# Side-chain changes in a minibinder for a bacterial Ryr domain

The site on this bacterial ryanodine receptor Ryr domain-containing protein posed a problem of mixed chemistry. Its helices presented nonpolar side chains interspersed with charged and hydrogen-bonding groups, so a binder had to cover greasy surface without stranding polar atoms. All structures and binding outcomes described here came from computation, not experiment.

Target sequence: MNLTYISRVCHEINVAICNVFEGHNHPSWDEAPEWQRSSSIDGVRFAIGHPDASPEDQHNRWMDDRRAEGWQYGPVKDEANKIHPCMVPYDQLSQEQRLKDHVFLAVVRAMVRT

Starting binder, 85 residues: SEEAEEILEIFEEILEGQSAEKARKLRRLFLLILFVLAKYSGSDEEPAEVEIEVDDKTVKITLYGDGLSALREIVKVLKKFYKKR

Structure prediction before any mutation:
């Protein structure tokens, strides 16, 4: 099982969702900062180890990890100051932000079975 | 393939319930997802061809087993998000 391979697919799909709904041009997997690639791999590992985890569980895990690394909420992403707009409770995420969490889990679980 | 046709039928049904603007965004998203899966998916299963129309042009994309499985699950998620009342 190749966690990096699955993480790359998940990342590129998230980039597509952001591009279409938010107008954001996030870097590709190869251009993404190392913390982001590591975070994606950790998310894939979590999804595999917790087959019953909800999208909310995945979001809460991600937030806990970001908080432990010193990240805080802010309306505009600022990597230098560790500010992220998605550092809010799951029920405060936009529909498109929640879509990303659902799609992430769906992709991981589909690809693990093959 | 029959599975690919089934997935496309579900996706087109999702689009029928949307405003023109939302349908355009969802179709663009669907196309981008197809490109990602075609680039990165691999399998020893039989390939499936997915055919989608974009701006009066037909785009044919070949997916393999893990890519087609992922596409099916993604469309289920889209149905959940956009076919709700």
């Amino acid at each position: 099982m190749n966690l990096t391979y699955i993480s790359r697919v998940c990342h590129e799909i998230n980039v597509a969702i952001c591009n279409v709904f938010e107008g954001h041009n996030h870097p590709s997997w190869d251009e993404a900062p190392e913390w982001q690639r590591s975070s994606s791999i950790d998310g894939v590992r979590f999804a595999i180890g917790h087959p019953d985890a909800s999208p909310e569980d995945q979001h809460n895990r991600w937030m806990d990890d970001r908080r432990a690394e010193g990240w805080q909420y802010g309306p505009v992403k600022d990597e230098a100051n560790k500010i992220h707009p998605c550092m809010v409770p799951y029920d405060q995420l936009s529909q498109e932000q929640r879509l990303k969490d659902h799609v992430f889990l769906a992709v991981v679980r589909a690809m693990v079975r093959t | 393939s029959e599975e690919a046709e089934e997935i496309l039928e579900i996706f087109e049904e999702i689009l029928e319930g949307q405003s023109a603007e939302k349908a355009r965004k969802l179709r663009r998203l669907f196309l981008l997802i197809l490109f990602v899966l075609a680039k990165y998916s691999g399998s020893d299963e039989e390939p499936a061809e997915v055919e989608i129309e974009v701006d009066d042009k037909t785009v044919k994309i070949t997916l393999y087993g893990d890519g087609l499985s992922a596409l099916r699950e993604i469309v289920k998620v889209l149905k959940k998000f956009y076919k709700k009342r």

The binder initially engaged the site mainly through helices 2 and 3. Each candidate was compared with the working design, the best up to that point. Residues belong to the binder unless assigned to the target.

## 1. Positions 25, 29 and 66

With K25->W + L29->I + D66->T, computed binding went down sharply. L29 had covered target A16, I17 and V20, whereas the β-branched isoleucine reached only target V20 and F21. W25 kept lysine's partners, and T66 touched target M111 and hydrogen-bonded to target T114. Hydrogen bonds from R28 to target N19 and from G42 to target Y5 disappeared. Poorer coverage at 29 may have contributed.

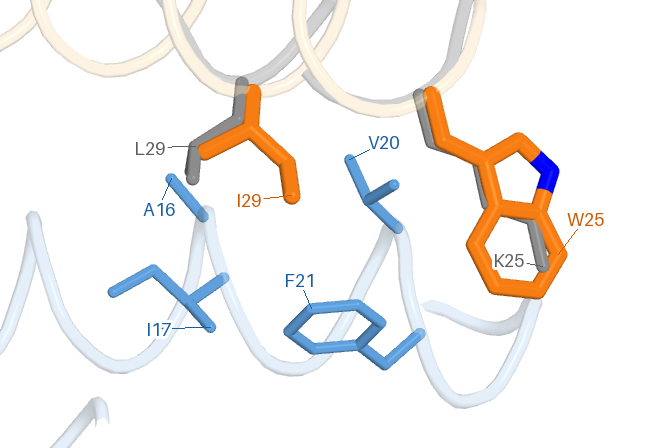
L29->I and K25->W beside target A16, I17, V20 and F21, with old side chains gray, new ones orange and target residues blue. The close-ups each come from a single predicted structure, whose polar contacts are dashed; only those that persist from model to model count as bonds in the text.

## 2. Positions 29, 74 and 80

L29->A + I74->M + K80->L was disfavored by the calculation. Alanine retained only target V20, presumably leaving a nonpolar patch underfilled, and R28 again lost its hydrogen bond. On helix 3, M74 exchanged target V107 for V103, while position 80 remained peripheral.

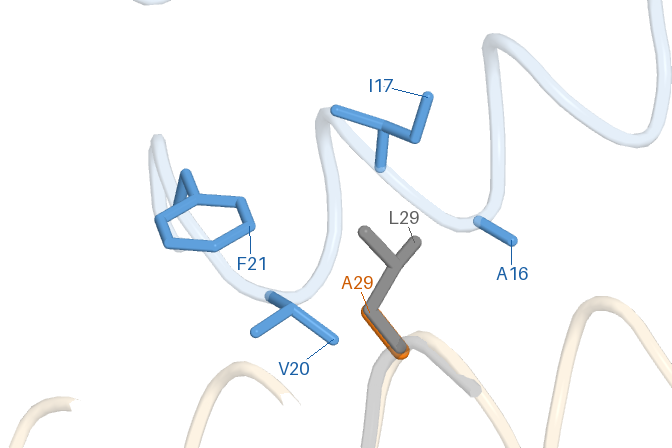
L29->A near target A16, I17, V20 and F21.

## 3. Positions 25 and 81

Computed binding held steady after K25->L + F81->Y. Tyrosine preserved phenylalanine's contacts with target Q95, R98, L99 and H102, and added hydrogen bonds to target H102 and the target R98 backbone. L25 kept target V20 but lost F21. These changes may have offset each other, or the new bonds may merely have replaced bonds to water.

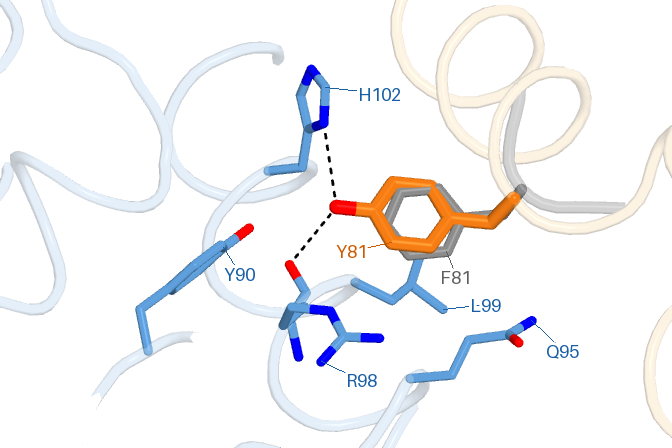
F81->Y with target Q95, R98, L99 and H102.

## 4. Positions 22 and 40

K22->V + Y40->F made no appreciable difference to computed binding. Position 22 lost a marginal contact with target F21. Near the end of helix 2, F40 still lay against target R8 and V9 and kept the backbone hydrogen bond to target Y5, suggesting that the tyrosine hydroxyl was dispensable.

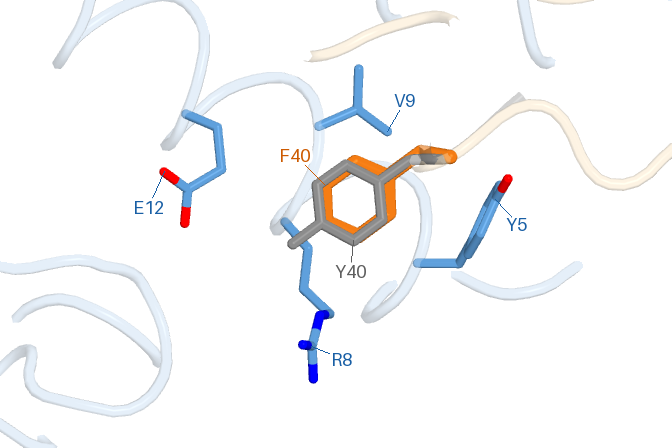
Y40->F with target Y5, R8, V9 and E12.

## 5. Positions 29 and 73

The calculation was indifferent to L29->M + E73->V. Methionine, long and flexible, covered target I17, V20 and F21, apparently an adequate substitute for leucine. V73 added target V107 to its neighbors, target A106 and A110. The R28 and G42 hydrogen bonds vanished here too, so their loss alone probably did not explain the first candidate's decline.

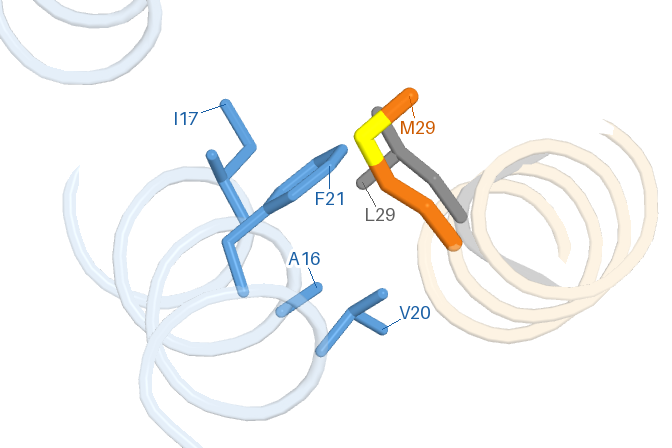
L29->M beside target A16, I17, V20 and F21.

## 6. Positions 40, 66 and 81

Y40->H + D66->V + F81->L left computed binding about level. H40 preserved tyrosine's contacts, and V66 reached target M111 as well as T114. L81 gave up packing against target Q95 and R98 but still covered target L99 and H102, so an aromatic ring seemed unnecessary there. The starting sequence remained the working design.

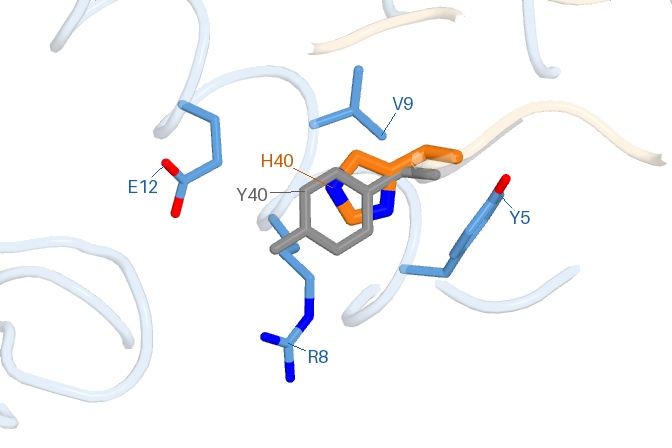
Y40->H with target Y5, R8, V9 and E12.

## 7. Positions 8, 32 and 39

With L8->E + L32->R + K39->R, computed binding went up, and all three mutations were carried forward. Only position 32, on helix 2, had a consistent target partner. Like leucine, arginine rested against target A16, but it also hydrogen-bonded to target N19. A hydrocarbon stem with a polar tip plausibly suited this boundary between nonpolar and polar surface, although the mutation was never tested alone.

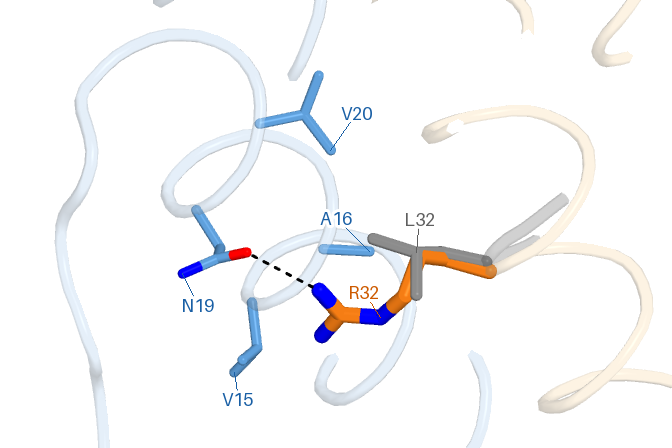
L32->R near target V15, A16, N19 and V20.

## 8. Positions 29 and 70

L29->S + A70->N was strongly disfavored by the calculation. In the working design, L29 spanned target A16, I17, V20 and F21; the small, polar serine only grazed this patch. R32 also lost its bond to target N19. Position 70 stayed at the fringe of target A110 and M111, making lost nonpolar coverage at 29 the likelier cause.

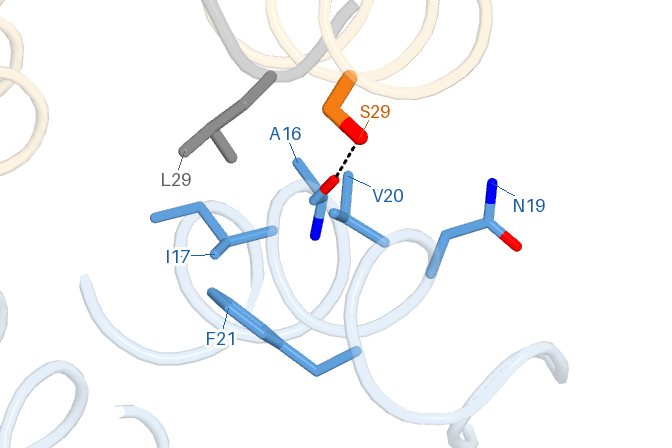
L29->S near target A16, I17, V20 and F21.

## 9. Positions 28, 29 and 77

Computed binding went down steeply for R28->Y + L29->E + V77->A. No reliable bound arrangement emerged, so the new contacts could not be read. Previously, R28 had touched target V20, and V77 had met target H102 and V103. Placing a carboxylate against the nonpolar patch at 29 was probably costly, but either other mutation could have contributed.

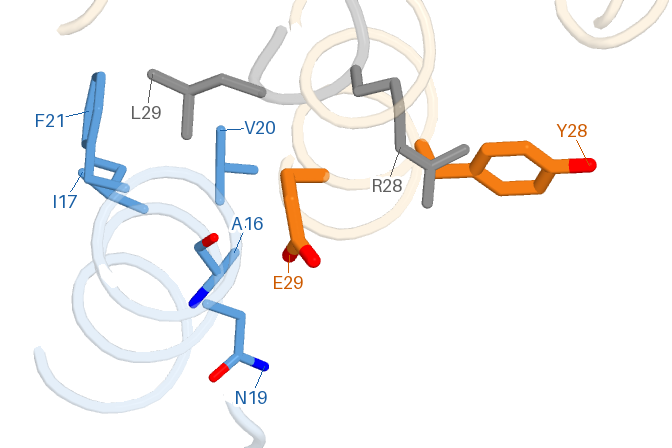
L29->E and R28->Y with target A16, I17, N19, V20 and F21.

## 10. Positions 37, 74 and 77

L37->I + I74->L + V77->E produced little change in computed binding. E77 lost target V103 but hydrogen-bonded to target H102 and reached target A106. L74 covered both target V103 and V107, perhaps compensating, while I37 withdrew from an already faint contact. A charge thus appeared tolerable at 77, where a polar partner was available.

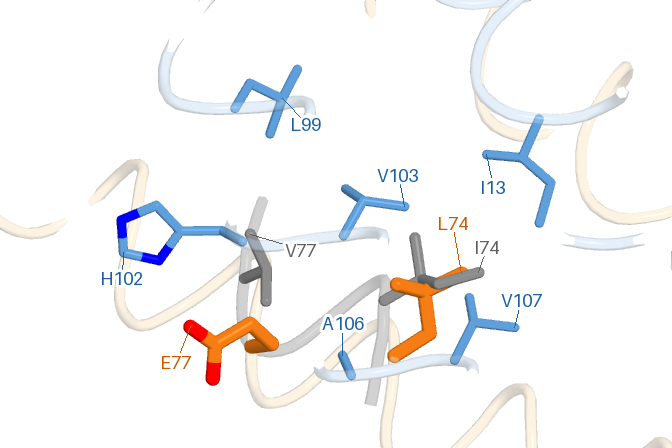
V77->E and I74->L with target H102, V103, A106 and V107.

## 11. Positions 81 and 82

The calculation disfavored F81->A + Y82->I. A81 kept the backbone hydrogen bond to target Q95 but lost all packing against target Q95, R98, L99 and H102. I82 lost tyrosine's contact with target F21. Since leucine and tyrosine had been tolerated at 81, side-chain bulk seemed important at this end of helix 3, though the two losses could not be separated.

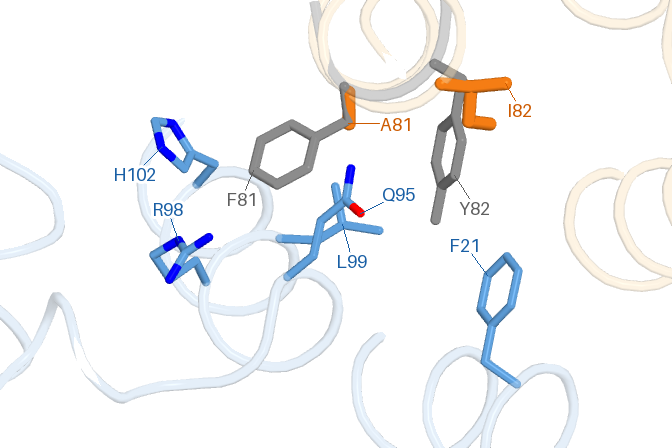
F81->A and Y82->I with target F21, Q95, R98, L99 and H102.

## 12. Positions 26 and 28

After L26->N + R28->Y, computed binding went down. Y28 made weaker contact with target V20 than arginine had, and N26, like leucine, only brushed target F21. Nearby, K25 lost target F21 and I33 lost target I13. Helix 2 may have seated less well, but the contacts did not identify which mutation was responsible.

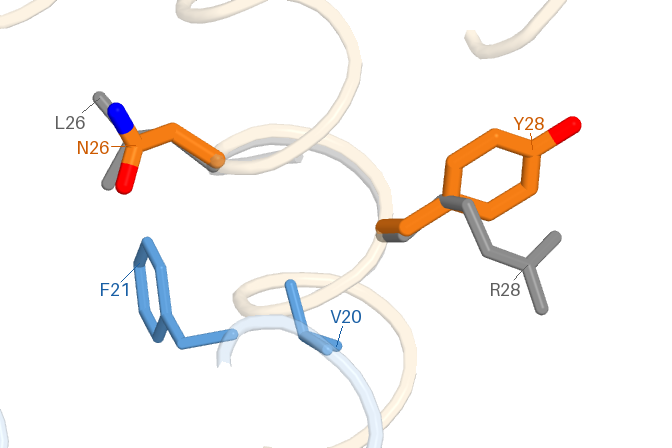
R28->Y and L26->N near target V20 and F21.

## 13. Positions 26, 66 and 77

L26->F + D66->S + V77->S was disfavored by the calculation. Although F26 gained a firmer contact with target F21, S66 lacked the hydrogen bond that D66 made to target Y5 in the working design. S77 lost target V103 and scarcely reached H102. Given the tolerance of glutamate at 77, serine's shortness was a more plausible liability than its polarity.

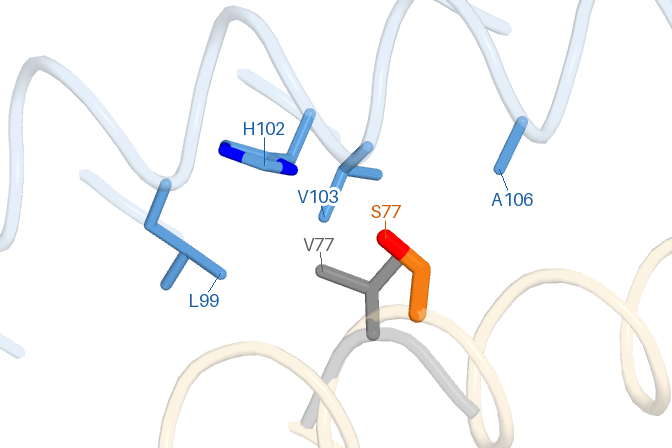
V77->S near target L99, H102, V103 and A106.

## 14. Positions 42 and 45

G42->R + E45->G was favored by the calculation and joined the working design. In the loop after helix 2, glycine had only skimmed target Y5; arginine lay against it and formed a backbone hydrogen bond to it. D66 and A70 also gained contact with target M111. Position 45 had no lasting target partner either way, so closer engagement of target Y5 was the evident candidate explanation, though G45 might have helped by reshaping the loop.

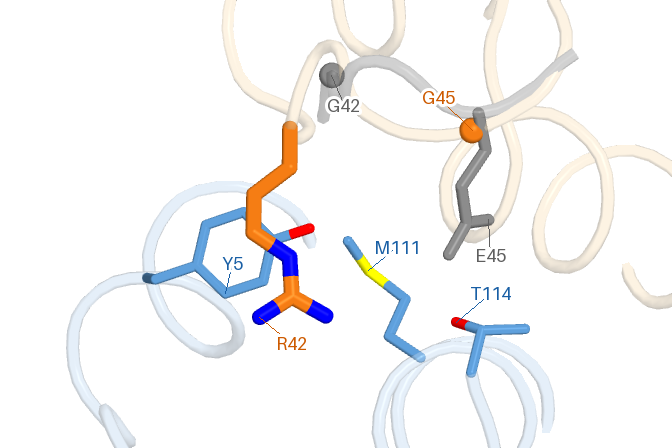
G42->R and E45->G with target Y5, M111 and T114.

## 15. Positions 40 and 83

Computed binding was essentially unchanged by Y40->L + K83->A. Leucine retained target R8 and E12 and added V9, while position 83 stayed clear of the target. Position 40 appeared not to need a ring.

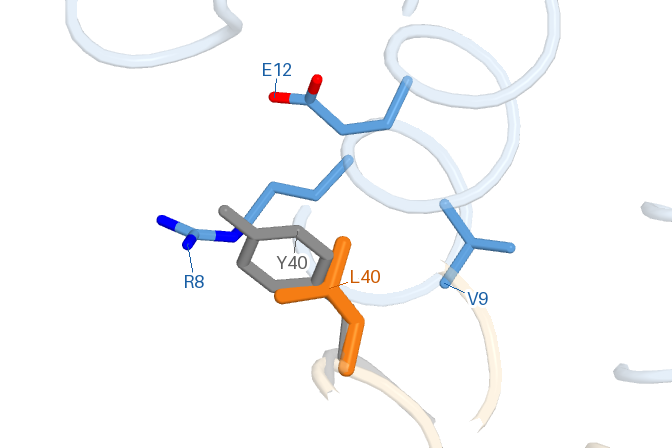
Y40->L beside target R8, V9 and E12.

## 16. Positions 40, 52 and 69

The calculation showed no clear preference for Y40->L + I52->V + S69->A. L40 again added target V9. Position 52, in a strand, lay outside the interface, and 69 remained at its margin. R39 formed a salt bridge with target E12 but also approached the positively charged target R8, effects that may have cancelled.

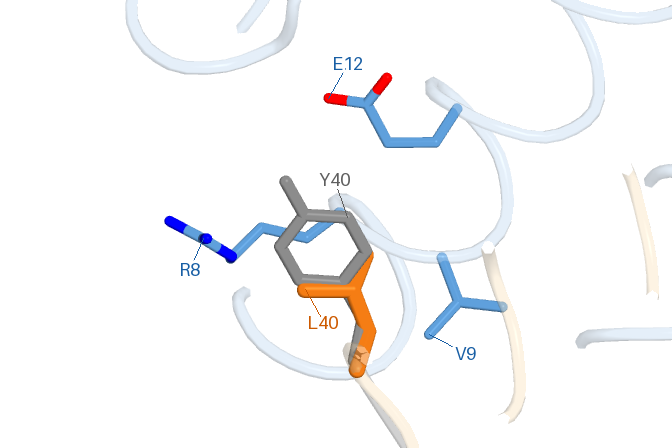
Y40->L with target R8, V9 and E12.

## Final design and target preferences

Candidate 14 was the best design, carrying L8->E + L32->R + K39->R + G42->R + E45->G. Its computed binding was far above that of the starting design, and its interface was predicted with confidence.

Final binder: SEEAEEIEEIFEEILEGQSAEKARKLRRLFLRILFVLARYSRSDGEPAEVEIEVDDKTVKITLYGDGLSALREIVKVLKKFYKKR

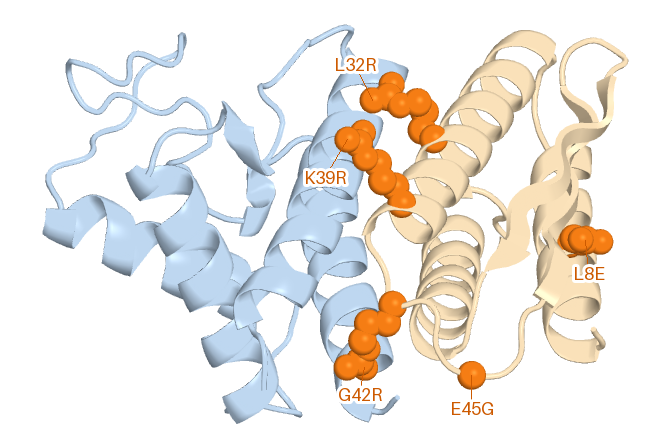
The final complex, with the target pale blue, the binder pale orange and side chains that differ from the start as orange spheres.

The predictions favored a nonpolar center with long polar side chains at its borders. On helix 2, they favored leucine at 29, or tolerated methionine, against target A16, I17, V20 and F21. Arginine at 32 reached target N19, and arginine at 42 met target Y5; both arrived with other mutations. I33 and V36 covered target I13 but were never varied.

Helix 3 supplied nonpolar contacts from I74, L78 and Y82 to target V107, L99 and F21, respectively. The predictions accepted valine or glutamate at 77 beside target H102, and a bulky phenylalanine, tyrosine or leucine at 81. Position 40 was permissive, taking tyrosine, phenylalanine, histidine or leucine.

The calculation disfavored candidates with small, polar or β-branched residues at 29, alanine or serine at 77, alanine at 81 together with isoleucine at 82, or tyrosine at 28. Because every candidate combined mutations, these preferences remained inferences, with the most consistent support at position 29.